Target, a secretion system C-terminal sorting domain-containing protein from an unclassified Pedobacter (possibly one domain of it): MATANKNLITTQSELGTDGLITERGIKAYPNPLKETLNVSWGSPDKIFLKSLDVYSVGGNRVFSMSYKPDERQATITFQQLPPGTYLLVGRYSDSKTETIKLIKY

Starting binder, a 65-residue helical miniprotein: MSEDERRFYEKLSPRKRREFLRYADRLERGSESEKIAAAFKIMLIMDGDPLYEEARRLVNRKLER

The predicted pose of the binder on its target:
């Protein structure tokens, strides 16, 4: 059983299913996406993801949602947004920020 | 500007350093919309660059309060 090390970071860019953990980190998939983005995140003890925002290239916010401390995942619909590049911004309760570049086709 | 930040800029090509620094000011002093737009431009400039993750961490810190 020497080869099934799917936890290696080098292949993680396409998956994003390892956000089940107690460390902060946001995974967004699929990326590129067509209509629907799945987002999952880690929440360390006493810290939780407060919000997810999505911005278009010009800096306009096209999606915003707040989350409860016990939430670990969300689904964001891009159906009504044009193809292009977007920025996903997650803000944690301790003011830390995580960003992910999204590509919608 | 921190020493880590200064070292990061020194790793960039002169062209990317100039472009990055142009947006760094907005990232530091801009409105929320201006900070986000600057972050966006930086992430686009760094797309495919070996320094992408380092740039992303810097941007994340600047988007914190």
């Amino acid at each position: 059983m020497a080869t099934a090390n799917k936890n290696l970071i080098t292949t993680q860019s396409e998956l994003g299913t390892d956000g089940l953990i107690t460390e902060r980190g946001i995974k967004a998939y699929p990326n590129p996406l067509k209509e629907t983005l799945n987002v999952s995140w880690g929440s360390p003890d006493k810290i939780f993801l407060k919000s997810l925002d999505v911005y278009s290239v010009g800096g306009n916010r096209v999606f915003s949602m707040s989350y409860k401390p016990d939430e670990r995942q969300a689904t964001i619909t891009f159906q009504q947004l044009p193809p292009g590049t977007y920025l996903l911004v997650g803000r944690y309760s301790d003011s830390k920020t995580e960003t992910i570049k999204l590509i919608k086709y | 500007m921190s020493e880590d930040e200064r070292r990061f800029y020194e790793k960039l090509s002169p062209r990317k350093r100039r472009e990055f620094l142009r947006y760094a000011d907005r990232l530091e002093r801009g409105s929320e919309s201006e900070k986000i737009a600057a972050a966006f431009k930086i992430m686009l400039i760094m797309d495919g660059d070996p320094l992408y993750e380092e740039a992303r961490r810097l941007v994340n810190r600047k988007l914190e309060r």

The site lies on target strands comprising Y55–S56, T85–L87, V89, R91 and S95–K101, along with loop residues K6 and V57–N60. All structures here are computer models, and every effect on binding is predicted from them rather than measured. Each trial changes the template, the best design so far. The first template is the starting binder, which has no reliable placement on the target.

## Trial 1: E32D

Problem. Binder E32, in helix 3, has no established contacts. Indicate whether E32D raises, lowers or preserves predicted binding.

Solution. Preserves it. The shorter acid leaves the placement uncertain, and the template stays.

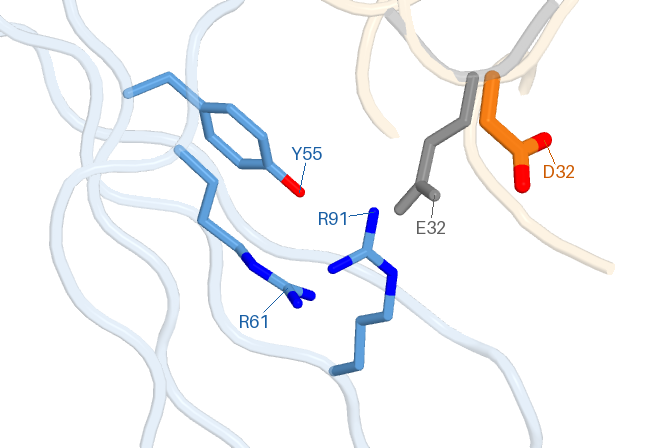
E32D near target Y55, R61 and R91, with the old side chain gray, the new one orange and target residues blue. In every panel, a dashed line is a polar contact in that particular model; the description keeps to bonds found in a majority of the models.

## Trial 2: N60D

Problem. Binder N60, in helix 4, has no known partner yet. Does N60D impair predicted binding?

Solution. No; it is about unchanged, and the template stays. With neither design reliably placed, this says little about swapping amide for acid.

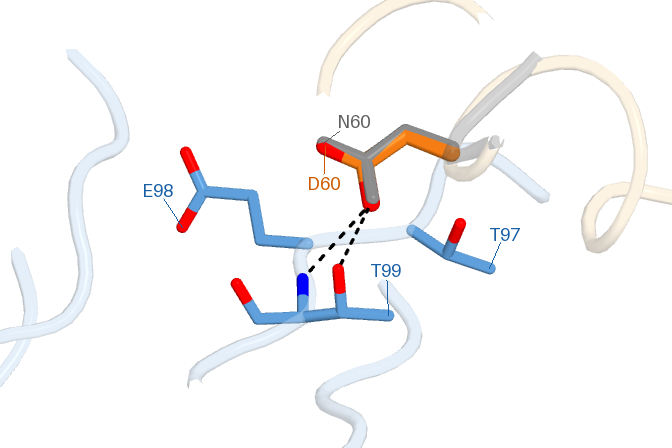
N60D near target T97, E98 and T99.

## Trial 3: A37Y

Problem. Binder A37, in helix 3, also lacks defined contacts. Would A37Y be expected to raise or lower binding?

Solution. Neither, most likely. The added ring does not settle the binder, and A37 stays.

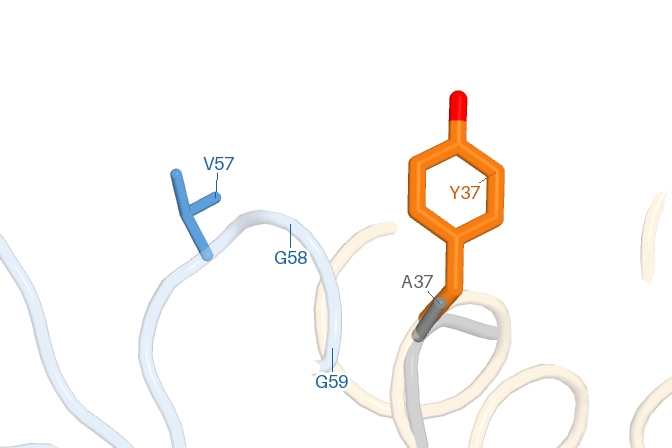
A37Y near target V57, G58 and G59.

## Trial 4: F40L

Problem. Binder F40, in helix 3, has no dependable contacts. Indicate whether F40L raises, lowers or preserves predicted binding.

Solution. Raises it. The binder now takes a defined position, with L40 against target V57 and L87. Leucine probably fits this nonpolar patch better than a broad, rigid ring. F40L enters the template.

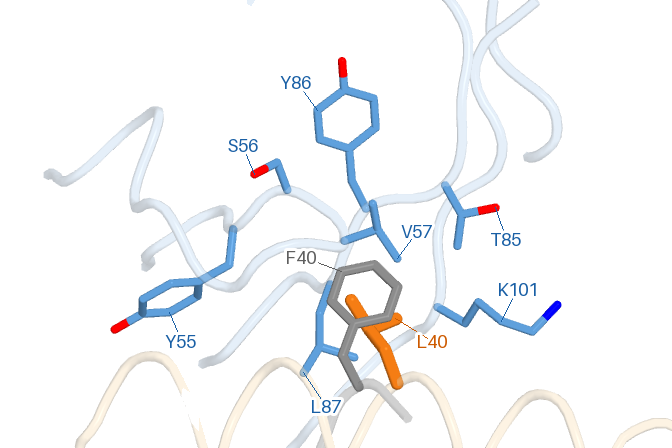
F40L among target Y55, V57, T85, L87 and K101.

## Trial 5: L44F+E53L+L63H

Problem. Binder L44, in helix 3, rests against target K101. In helix 4, E53 has no steady partner, and the backbone of L63 hydrogen-bonds to target R91. Does L44F+E53L+L63H impair predicted binding?

Solution. Yes, severely, and the placement becomes uncertain. Bulky rings at 44 or 63 may fit poorly, but no single change can be blamed. The template stays.

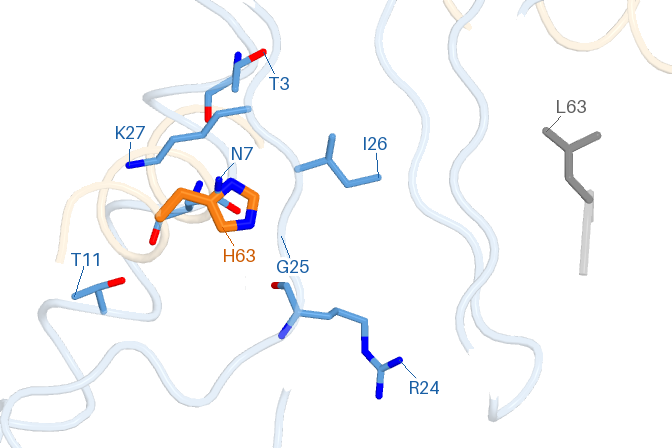
L63H, with the variant laid onto the earlier design's pose, near target R24, G25, I26 and K27.

## Trial 6: N60L

Problem. Binder N60 now lies against target T97 and E98, hydrogen-bonding to T99 and the backbone of T97. Would N60L be expected to raise or lower binding?

Solution. Lower it sharply, most likely. No reliable placement remains. Leucine is similar in size but has no polar side-chain atoms, so the amide's hydrogen bonds probably help align helix 4 with this strand. N60 stays.

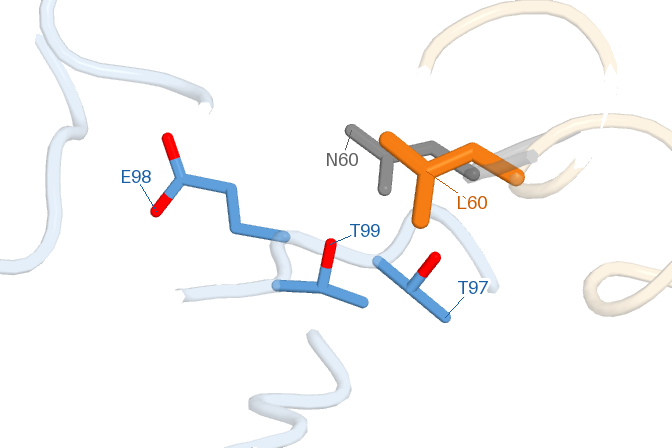
N60L beside target T97, E98 and T99.

## Trial 7: I36T+D47G+R65P

Problem. Binder I36, in helix 3, contacts target Y55, G59 and L87. Loop residue D47 forms a salt bridge with target K101, and terminal R65 sits near the like-charged target R91. Indicate whether I36T+D47G+R65P raises, lowers or preserves predicted binding.

Solution. Roughly preserves it, so the template stays. T36 keeps only Y55, G47 grazes K101, and P65 meets target S95. Binder E32 gains a salt bridge with R91 but nears the like-charged target D53, while binder S33 hydrogen-bonds to the backbone of G59. Gains and losses may cancel.

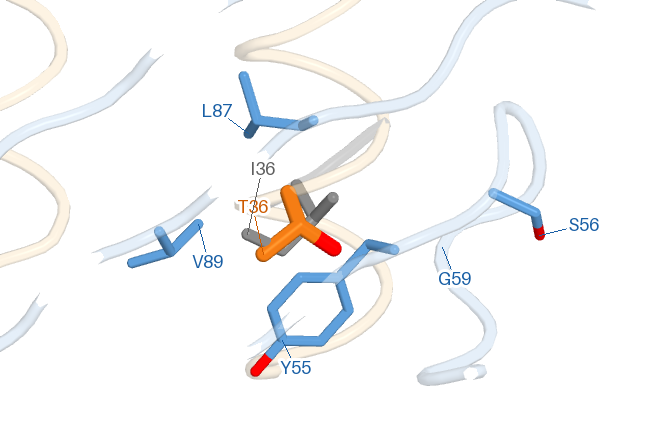
I36T near target Y55, G59, L87 and V89.

## Trial 8: L63M

Problem. Binder L63 hydrogen-bonds to target R91 through its backbone. Does L63M impair predicted binding?

Solution. Yes, and the model no longer places the binder confidently. Methionine has the same backbone, so that contact does not explain the loss. Leucine's shape may matter, and L63 stays.

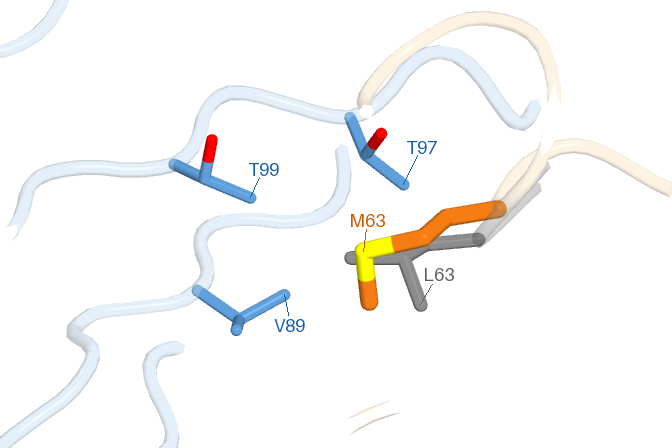
L63M near target V89, T97 and T99.

## Trial 9: D47N

Problem. Binder D47 pairs with the positive charge of target K101. Would D47N be expected to raise or lower binding?

Solution. Lower it, most likely, with the placement again uncertain. Losing the charge may contribute, yet glycine is tolerated alongside the other changes of trial 7, so the salt bridge is not always essential. D47 stays.

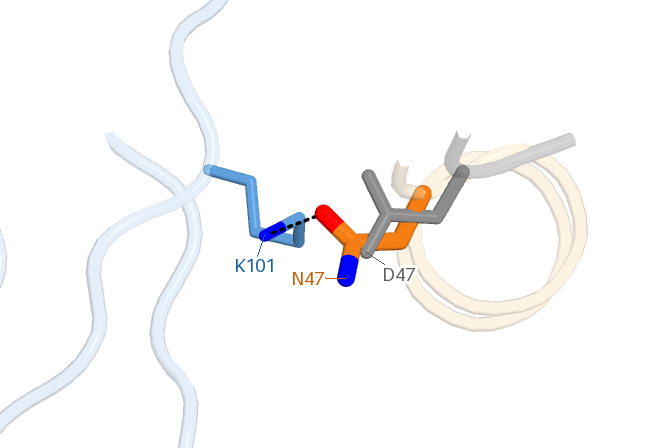
D47N beside target K101.

## Trial 10: L44K+R56F+R65M

Problem. Binder L44 contacts target K101, and R65 lies near target R91. Binder R56, in helix 4, forms a salt bridge with target E98 and a hydrogen bond to the backbone of T99. Indicate whether L44K+R56F+R65M raises, lowers or preserves predicted binding.

Solution. Lowers it greatly, leaving no dependable pose. Phenylalanine cannot make arginine's polar bonds, and K44 may repel K101, though the effects cannot be separated. The template stays.

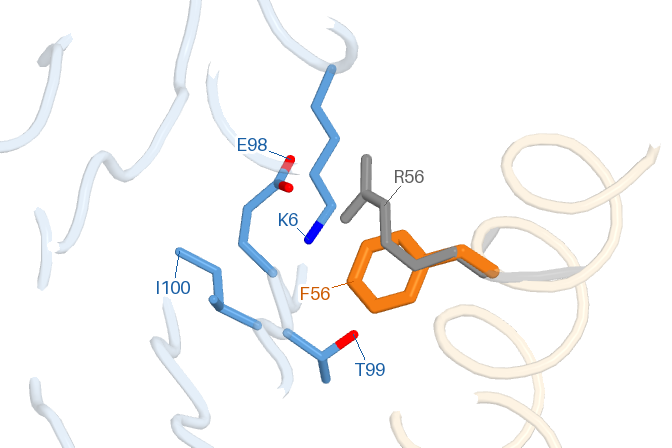
R56F, with the variant laid onto the earlier design's pose, near target K6, E98, T99 and I100.

## Trial 11: E32I

Problem. Binder E32 lies against target Y55 and hydrogen-bonds to it. Does E32I impair predicted binding?

Solution. No; it is left about intact, and the template stays. I32 still leans on Y55, suggesting that nonpolar contact can replace the hydrogen bond. Contact with target K101 shifts from binder L44 to L40.

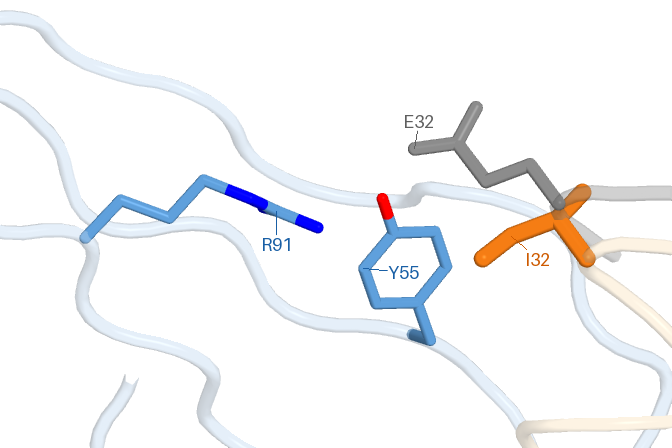
E32I near target Y55 and R91.

## Trial 12: D47E+N60D+K62Y

Problem. Binder D47 pairs with target K101, N60 engages target T97–T99, and K62, in helix 4, has no lasting contact. Would D47E+N60D+K62Y be expected to raise or lower binding?

Solution. Lower it, most likely, and the pose becomes unreliable. D60 cannot donate a side-chain hydrogen bond and brings negative charge near target E98, which trial 2 may have missed for want of a defined interface. The longer E47 or bulky Y62 could also contribute. The template stays.

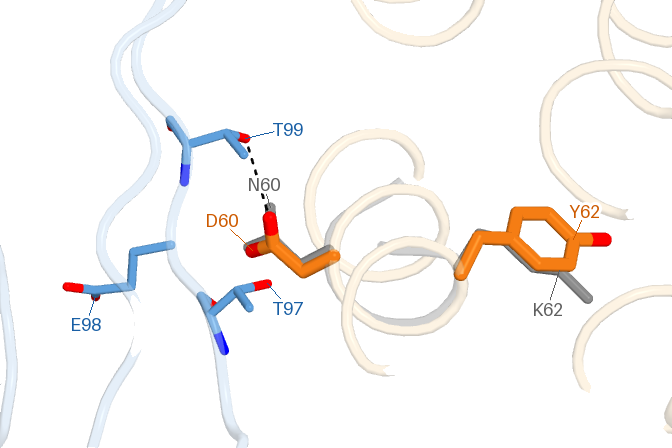
N60D+K62Y near target T97, E98 and T99.

## Trial 13: E32S+L40A+E64N

Problem. Binder E32 engages target Y55, L40 covers target V57 and L87, and E64, in the terminal loop, lies against target K96. Indicate whether E32S+L40A+E64N raises, lowers or preserves predicted binding.

Solution. Lowers it steeply, and the binder loses its defined position. Alanine may be too small for the patch where phenylalanine seems too bulky, although the other changes could share the blame. The template stays.

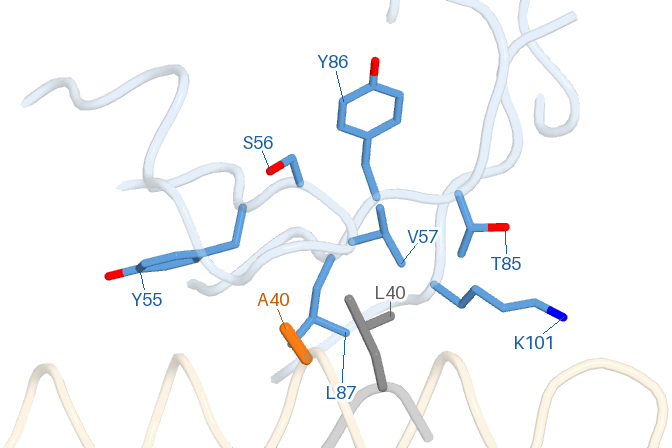
L40A among target Y55, V57, T85, L87 and K101.

## Trial 14: E53A+E64R+R65M

Problem. Binder E53 has no steady partner, E64 contacts target K96, and R65 is near target R91. Does E53A+E64R+R65M impair predicted binding?

Solution. No; it is much the same, and the template stays. A53 remains unengaged, R64 brushes target S95–T97, and M65 brushes R91. Binder E32 gains a salt bridge with R91, while binder R56 loses its bridge to E98 and N60 its bond to the T97 backbone. These shifts may offset one another.

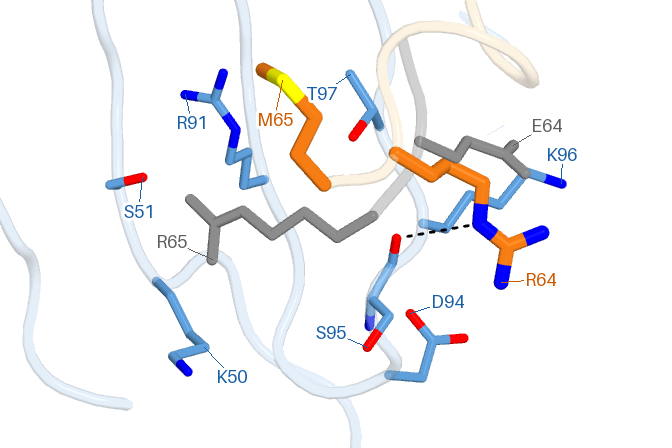
E64R+R65M near target R91, S95, K96 and T97.

## Trial 15: L44I

Problem. Binder L44 rests against target K101. Would L44I be expected to raise or lower binding?

Solution. Raise it, most likely. I44 touches K101 only lightly, so the contacts do not explain the gain. A compact, differently branched side chain may seat helix 3 better. L44I enters the template.

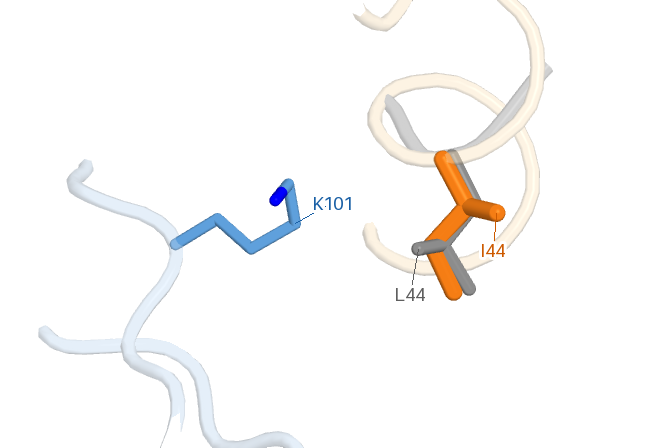
L44I beside target K101.

## Trial 16: E5V+A39G+K41N

Problem. Binder E5, in helix 1, and K41, in helix 3, have no steady partners, while A39 grazes target L87. Indicate whether E5V+A39G+K41N raises, lowers or preserves predicted binding.

Solution. Raises it greatly, and all three changes enter the template. V5 and G39 make no lasting target contact, and N41 just reaches target V57. These contacts cannot account for the gain. Smaller side chains might let helix 3 settle closer, but no change can be credited alone.

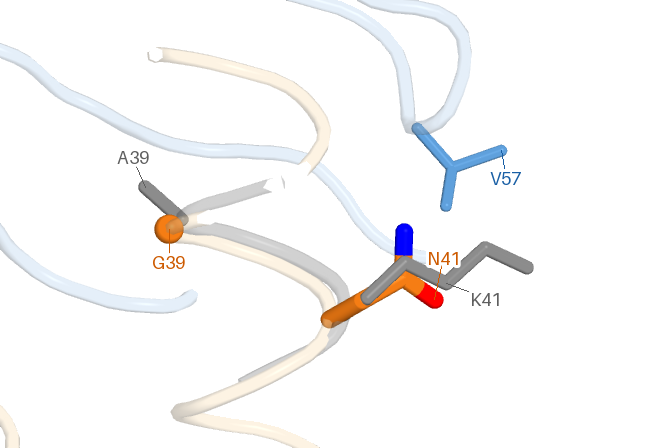
A39G+K41N near target V57, with the old binder laid onto the new pose.

## The resulting design

The best design carries E5V+A39G+F40L+K41N+L44I. It has a confidently modelled interface and is predicted to bind far better than the start.

Final binder: MSEDVRRFYEKLSPRKRREFLRYADRLERGSESEKIAAGLNIMIIMDGDPLYEEARRLVNRKLER

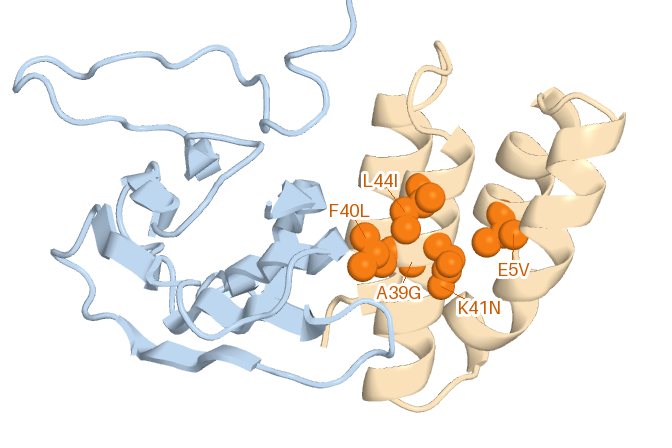
The whole final complex, with the target pale blue, the binder pale orange and side chains that differ from the start as orange spheres.

## What the target wants

The predictions favor medium-sized aliphatic side chains along binder helix 3. L40 is central, covering target V57, T85–L87 and K101. Around it, I36 meets target Y55, G59 and L87, M43 meets L87 and K101, and I44 meets T85. The combination of V5, G39 and N41 is also favored, for reasons that remain unclear.

Along target T97–T99, the models favor polar partners from helix 4. Binder N60 hydrogen-bonds to the strand, and R56 pairs with E98 and bonds to the T99 backbone. At the edges, binder D47 pairs with target K101, Y52 contacts K6 and K101, S33 bonds to the G59 backbone, and E32 engages Y55 and R91. Binder positions 32, 64 and 65 tolerate some substitutions.

The predictions argue against F40, L60, M63 and N47 in the binder, each compared as a single change. A40, F44, K44, E47, F56, D60 and H63 deserve caution, though they lower predicted binding only in combinations that leave their own effects unresolved.